Engineer: The surface to cover is a mostly helical patch on a phosphopantetheine-binding protein from Streptomyces, where hydrophobic side chains lie among polar and charged ones.

The target sequence is: LPEPEFLGDAYRAPRNLHEEMLAGLFAEVLEVDQVGIDDGFFALGGHSLLATRLTSRIRSVLGVEVPIRAVFENPTVAGLTPWLT

The starting minibinder, 63 residues long, is: NEITLEEMKTVLKIIVAEFGPEEIIDFESMTPEDILRWYERNREKYPMPEADIARFRELVAAQ

This is the structural model for those sequences.
Amino acid sequence: LPEPEFLGDAYRAPRNLHEEMLAGLFAEVLEVDQVGIDDGFFALGGHSLLATRLTSRIRSVLGVEVPIRAVFENPTVAGLTPWLT
Amino acid sequence: NEITLEEMKTVLKIIVAEFGPEEIIDFESMTPEDILRWYERNREKYPMPEADIARFRELVAAQ
């Protein structure tokens, strides 16, 4: 197959510590092995209840208050990382 | 999406607390149909992913 991953999952690895930590929390909450920074929380099987768990984990692990609206509007690691700075 | 009706109420309480903290809404006194009707009238103030709204409609319809 000349392009074996063309239609598959396009993984973009975390580029810094904040993205690594947030990707880890996504993976924990979603119960998946790995989360690329452009992978949508809801596309990976997340839903609003899990989003509340994500915001709770971000607060407890990272000390940051992220409103659930931020998760709804920016549902990727890349989209949410600005909230951590 | 496997959110139950009770879990949806929990989500709605959290959403109301964040987006309308001045509102007092007793979801436990309302039927699922009444809650959905209320949500549909107020969804501009209380955003939620479309898939979760669709799930809520399914849950009410199965009543």
């Amino acid at each position: 197959l000349p392009e074996p991953e063309f239609l598959g999952d396009a993984y973009r690895a975390p580029r810094n510590l904040h993205e690594e930590m947030l990707a880890g929390l996504f993976a924990e909450v979603l119960e998946v092995d790995q989360v690329g920074i452009d992978d949508g929380f809801f596309a990976l099987g997340g839903h609003s209840l899990l989003a509340t768990r994500l915001t709770s984990r971000i607060r407890s692990v990272l000390g940051v208050e992220v409103p659930i609206r931020a998760v709804f509007e920016n549902p990727t690691v890349a989209g949410l990382t600005p909230w951590l700075t | 999406n496997e959110i139950t009706l009770e879990e949806m109420k929990t989500v709605l309480k959290i959403i109301v607390a964040e987006f309308g903290p001045e509102e007092i809404i007793d979801f436990e006194s309302m039927t699922p149909e009444d809650i959905l009707r209320w949500y549909e009238r107020n969804r501009e103030k209380y955003p939620m992913p479309e898939a979760d709204i669709a799930r809520f409609r399914e849950l009410v319809a199965a009543q």

How does it sit on that patch?

Analyst: The structures are models, and every verdict on binding is a prediction from the modeled interface, with nothing measured. Along the binder's first helix, E7 meets target L49, V11 meets S48 and L49, I14 meets T52, and I15 meets F72. Binder E18 and F19 cover the target's P67 to R69 stretch. From the binder's loops, I3 reaches target H47 and P49 rests on F42 and F72. Binder D52, in the third helix, hydrogen-bonds to target S48.

Engineer: With that as the baseline, what do N1S and E7F do?

Analyst: The predicted effect is strongly negative. Binder N1 only grazes target H47 and E7 lies against L49, but the variant has no reliable placement. A rigid ring may fit poorly beside target L49, though the swaps are not separated.

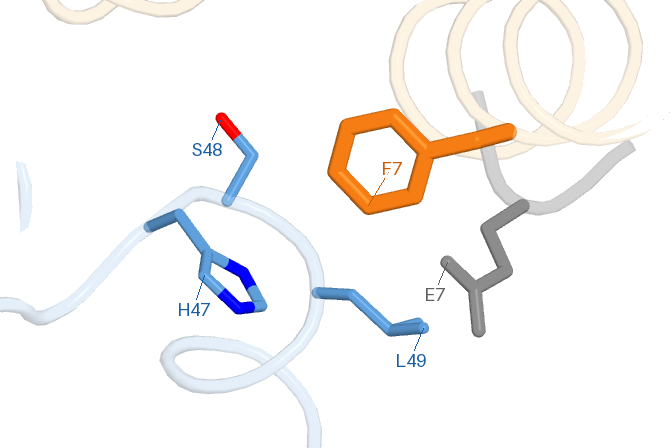
E7F near target H47, S48 and L49, with the old side chain gray, the new one orange and target residues blue. In every panel, a dashed line is a polar contact in that particular model; the text follows the consensus of the predictions, so the two can differ.

Engineer: What about I3M with I15L?

Analyst: Predicted affinity is higher, and this becomes the baseline. Binder M3 keeps target H47 and adds L49, plausibly because methionine is longer and more flexible. Binder position 15 shifts from target F72 to I68, and binder K45 gains a backbone hydrogen bond with target R69. Either swap could be responsible.

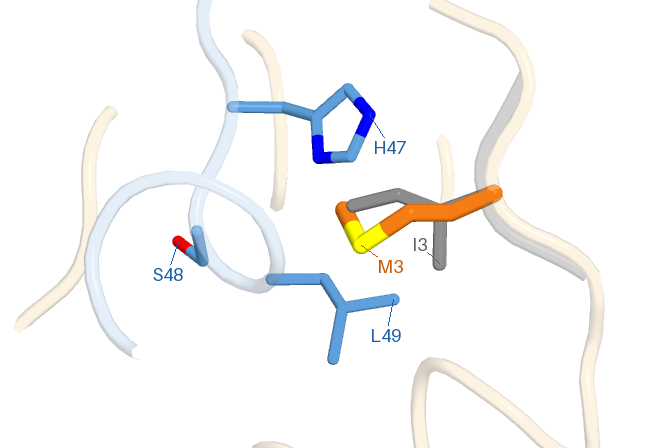
I3M beside target H47, S48 and L49.

Engineer: And E7D, E18D, F19E and I53V together?

Analyst: The predicted effect is positive, so all four carry forward. Binder E19 trades phenylalanine's packing on target I68 and R69 for a salt bridge with R69. The shorter D7 still meets target L49, and D18 retains target P67 and the hydrogen bond to I68's backbone. Binder position 53 stays off the interface. Binder M3, I14 and L15 also pick up target S48, I68 and F72, respectively. Charge pairing is a plausible contributor, but it is not isolated.

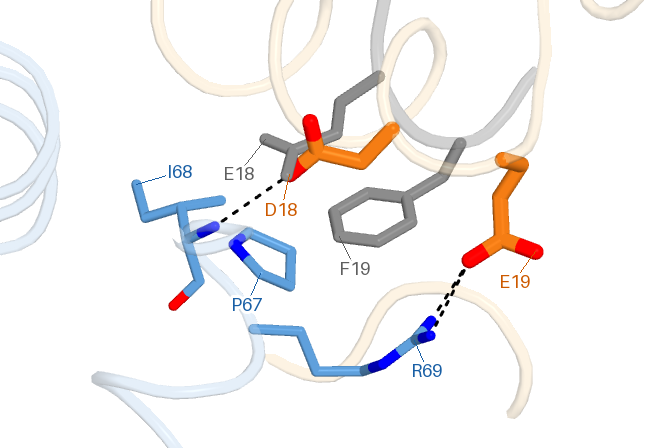
E18D and F19E with target P67, I68 and R69.

Engineer: How do E2P and L5I fare?

Analyst: Predicted affinity is about the same, and the baseline stays. Proline in the binder's opening loop rests against target H47, which E2 only brushes, without evident benefit. Binder position 5 has no lasting contact either way.

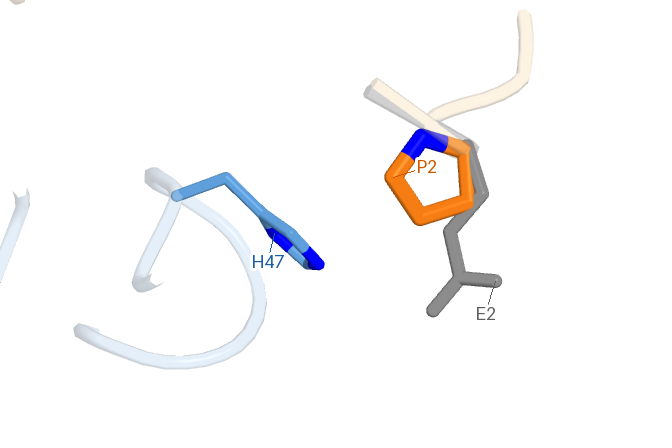
E2P next to target H47.

Engineer: What happens with D52Q alone?

Analyst: Predicted affinity is far lower. Binder D52 sits against target H47 and S48, hydrogen-bonding to both the backbone and side chain of S48. With glutamine, no dependable pose emerges. It is longer and uncharged, which suggests that this site favors a compact carboxylate as its hydrogen-bond acceptor.

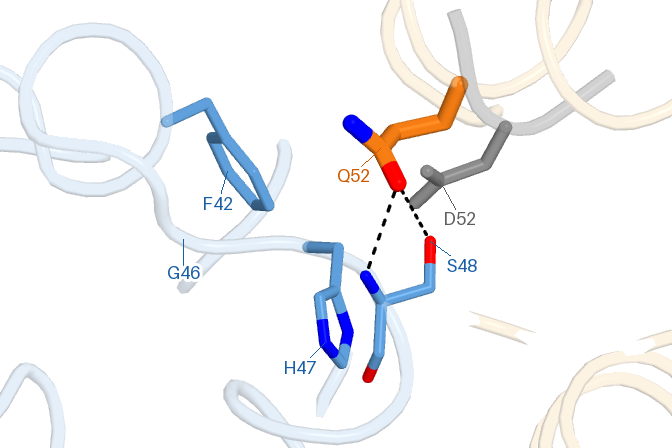
D52Q among target F42, G46, H47 and S48.

Engineer: Suppose the swaps are D7H and E19P.

Analyst: The predicted effect is sharply negative. Binder H7 still touches target L49, but P19 loses the salt bridge and scarcely reaches R69. Binder D18 loses its hydrogen bond to target I68, T10 leaves target L49, and L15 moves from target I68 to R69. Proline has no backbone NH and may distort this end of the helix.

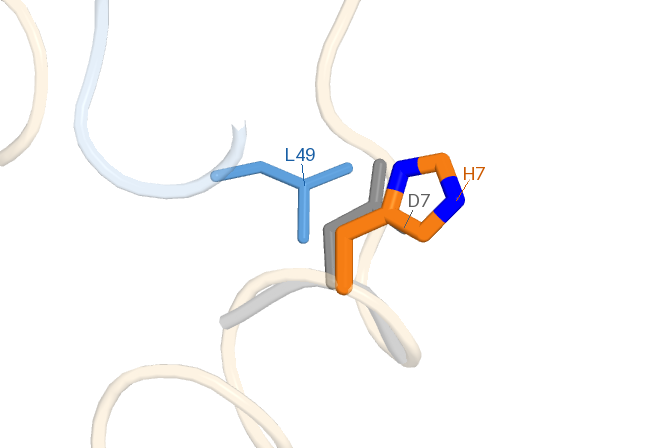
D7H beside target L49.

Engineer: What comes of D7L, V11Q, D18M and K45E?

Analyst: Predicted affinity is much lower, with no trustworthy pose. In the baseline, binder D7 and V11 cover target L49, D18 bonds to I68's backbone, and K45 in the second helix lies near R69. Methionine cannot match that hydrogen bonding, and glutamine puts a polar group at a hydrophobic contact. Either might contribute.

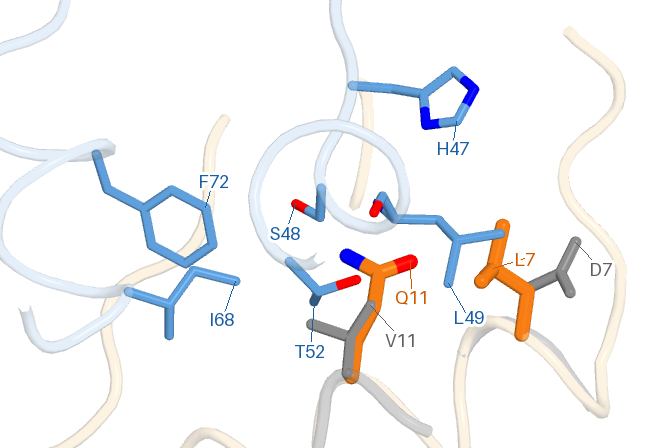
V11Q and D7L, laid onto the earlier design's pose, with target H47, S48, L49, T52, I68 and F72.

Engineer: And V11I with M48I?

Analyst: This has a large negative predicted effect. Binder I11 keeps target S48, but both it and neighboring T10 lose target L49. In the binder's loop, M48 lies on target F72, whereas I48 only skims F72 and S48. Both swaps stay hydrophobic, so shape is the likelier problem.

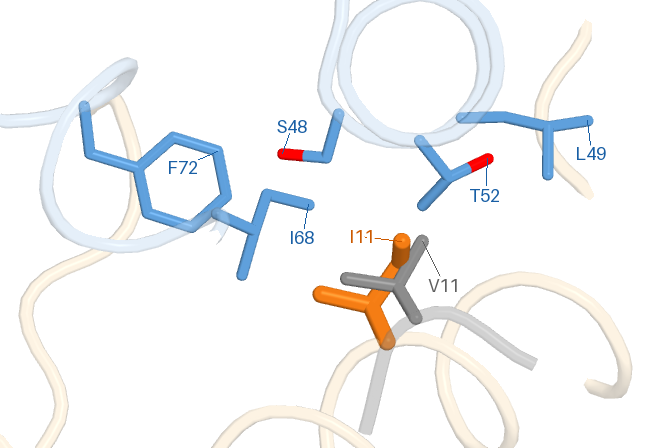
V11I facing target S48, L49, T52, I68 and F72.

Engineer: What if V11I comes with E2R, I14L and D18E?

Analyst: Predicted affinity is lower. Binder I11 adds target F72, and E18 adds a salt bridge and backbone hydrogen bond to R69. However, binder L14 loses target T52, T10 loses L49, P47 loses R69, and R2 gives up a faint touch on H47. The lost packing may outweigh the additions.

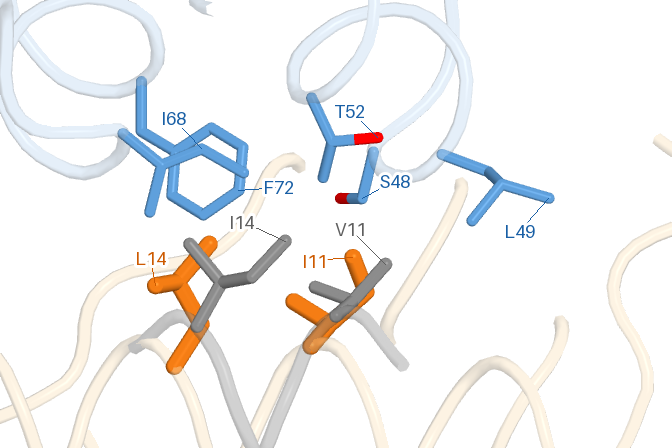
V11I and I14L with target S48, L49, T52, I68 and F72.

Engineer: What does L5I do by itself?

Analyst: The predicted effect is neutral, and the swap is not kept. Neither side chain at this first-helix position steadily touches the target, consistent with the earlier variant containing it.

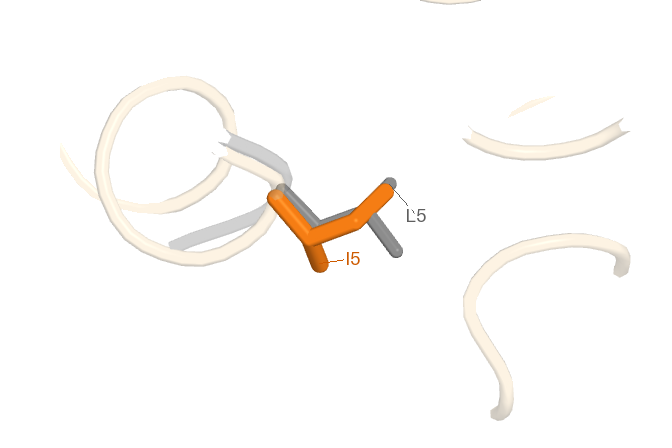
L5I, with no target residue close enough to draw.

Engineer: Where do I14Q, E19F, I35L and D52E lead?

Analyst: The predicted effect is negative. Binder F19 loses the salt bridge with target R69, and binder M3 comes away from target H47, S48 and L49, either of which may explain the drop. Binder Q14 still meets target T52 and I68, while position 35, in the second helix, stays off the interface. Binder E52 keeps the hydrogen bonds to target S48, hinting that charge matters more than length there.

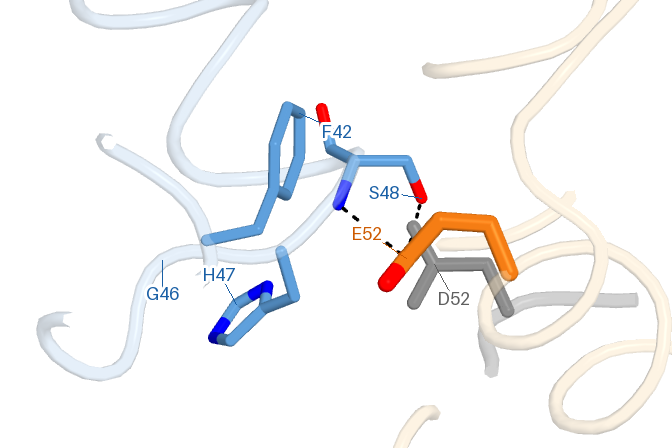
D52E among target F42, G46, H47 and S48.

Engineer: How about E2Q and L15M?

Analyst: Predicted affinity hardly moves, so the baseline stands. Binder M15 covers target I68 and F72 just as leucine does, and Q2 drops only a marginal contact with H47. Another flexible hydrophobic side chain seems to serve equally well at position 15.

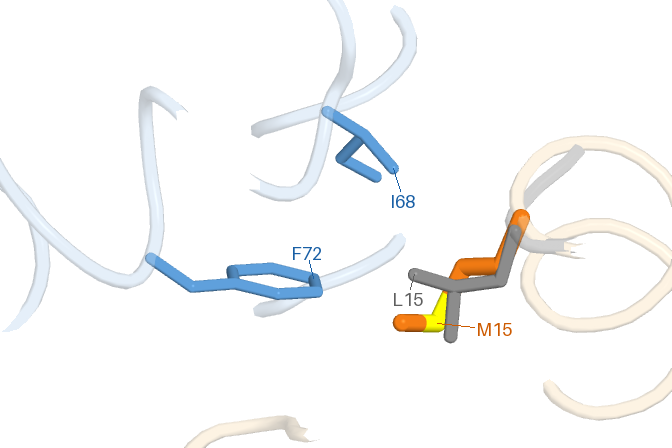
L15M beside target I68 and F72.

Engineer: And L15V?

Analyst: Predicted affinity is essentially unchanged, and leucine stays. The smaller valine holds target F72 but no longer reaches I68. That contact may be dispensable because binder I14 also covers target I68.

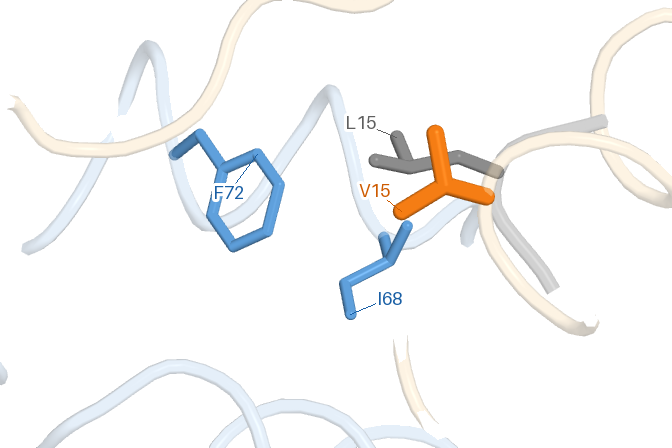
L15V with target I68 and F72.

Engineer: What follows from N1T, D7Y, V11Y and D52T?

Analyst: The predicted effect is heavily negative, and the binder finds no convincing placement. Tyrosines may crowd target S48 and L49, where smaller side chains sit in the baseline. Threonine also removes the binder's carboxylate at target S48, so there are several possible causes.

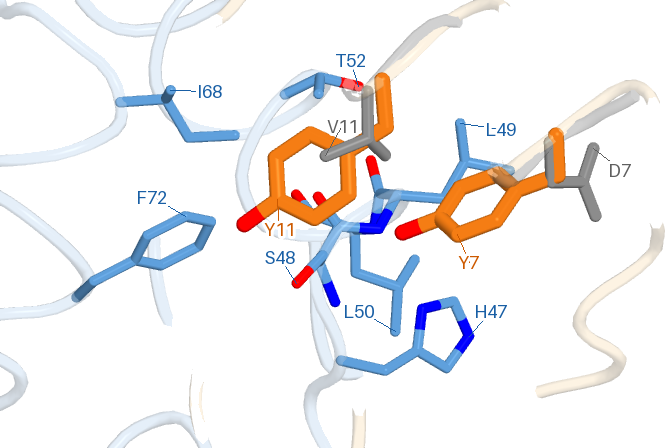
V11Y and D7Y, laid onto the earlier design's pose, with target H47, S48, L49, L50, T52, I68 and F72.

Engineer: What about G20S?

Analyst: Predicted affinity is higher, making this the new baseline. Neither glycine nor serine, in the loop after the binder's first helix, has a steady target contact, so contacts do not explain the gain. Serine might restrict a flexible backbone near binder D18 and E19, but that is conjecture.

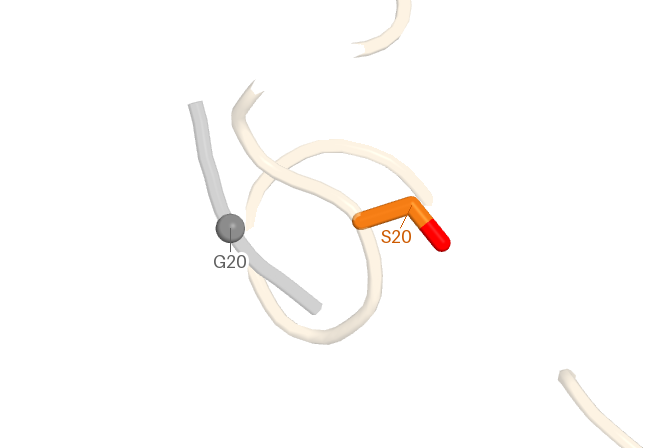
G20S, with no target residue near enough to show.

Engineer: How does M3G compare?

Analyst: Its predicted affinity is far lower. Binder M3 spreads across target H47, S48 and L49, and glycine holds none of them. Binder D52 also loses its packing against H47. This lone swap suggests that methionine both covers the patch and supports the neighboring contact.

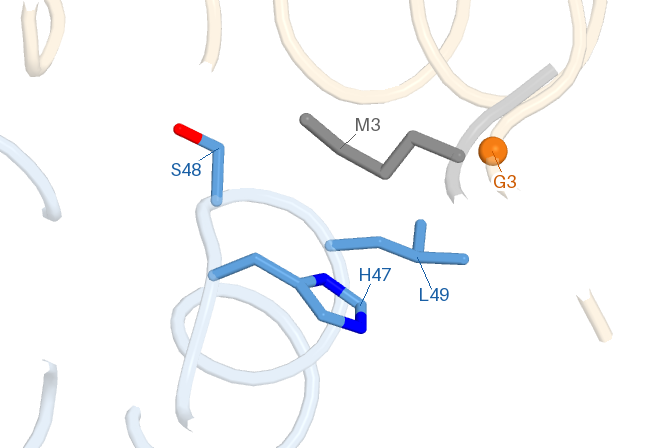
M3G near target H47, S48 and L49.

Engineer: Consider D7I, V11L, D18L and M48Y.

Analyst: The predicted effect is strongly negative, and no pose is credible. The baseline residues meet target L49, S48, P67, I68 and F72, so much of the interface changes at once. Leucine cannot replace binder D18's side-chain hydrogen bond, and added bulk elsewhere may hinder the fit.

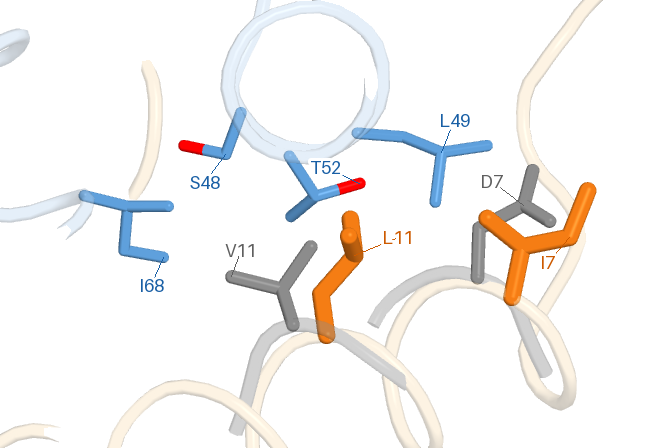
V11L and D7I, laid onto the earlier design's pose, with target S48, L49, T52 and I68.

Engineer: And E2T with D52L?

Analyst: Predicted affinity is much lower, with no settled placement. Binder E2 has no steady contact in this baseline, while D52 hydrogen-bonds to target S48, which a leucine side chain cannot do. Given D52Q, position 52 is the likelier cause.

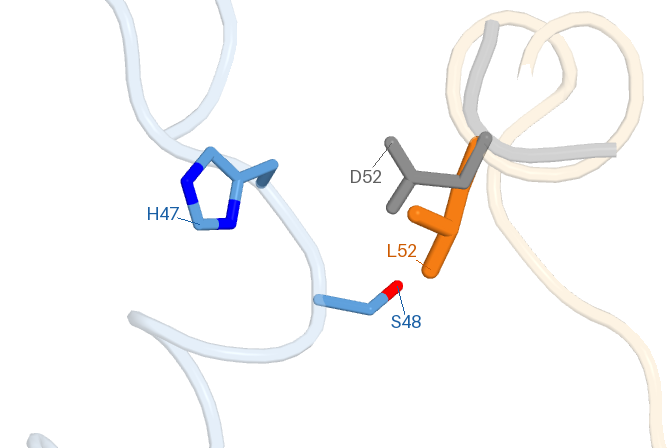
D52L, laid onto the earlier design's pose, beside target H47 and S48.

Engineer: What does P49L do?

Analyst: The predicted effect is large and negative. The binder's loop proline nestles against target F42 and F72, while leucine there merely grazes S48. Binder M3 also loses target H47 and S48, and I14 loses I68. Proline's compact ring probably suits the aromatic pair and shapes the loop that helps seat the binder.

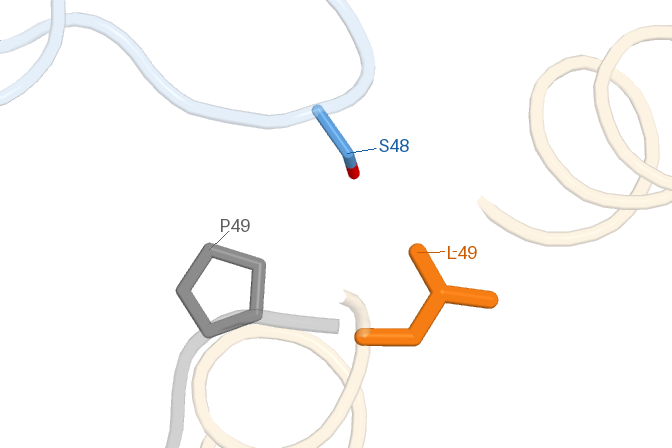
P49L, with the old binder laid onto the new pose, near target S48.

Engineer: Which design comes out best overall?

Analyst: The one carrying I3M, E7D, I15L, E18D, F19E, G20S and I53V. Its modeled interface is confident, and its predicted affinity is far higher than the starting design's.

Its sequence is: NEMTLEDMKTVLKILVADESPEEIIDFESMTPEDILRWYERNREKYPMPEADVARFRELVAAQ

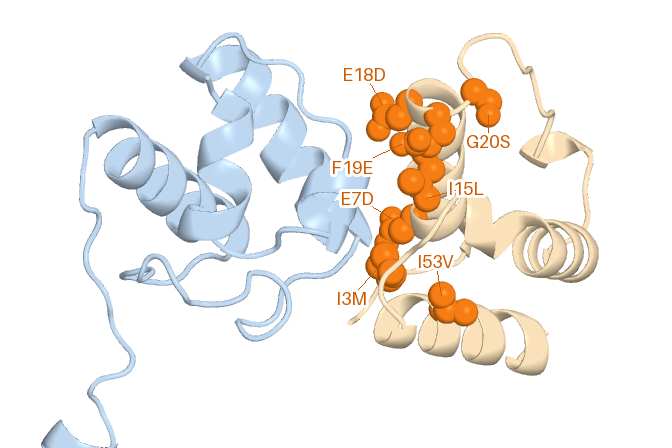
The whole final complex, with the target pale blue, the binder pale orange and side chains that differ from the start as orange spheres.

Engineer: So what does this target want from a binder?

Analyst: Lone swaps give the clearest guidance. The predictions favor aspartate at binder position 52 to hydrogen-bond with target S48, proline at 49 against target F42 and F72, and a substantial hydrophobic side chain such as methionine at 3 over target H47 to L49.

Evidence along the first helix comes mostly from combined swaps. It favors compact D7 and V11 at target L49, I14 across target T52 and I68, D18 at the backbone of target I68, and E19 paired with target R69. Binder position 15 accepts leucine, methionine or valine against target F72, and serine is preferred to glycine at 20. The predictions argue against neutral replacements for D52, bulky residues at 7 and 11, proline at 19, and stripping away the loop packing at 3, 48 and 49.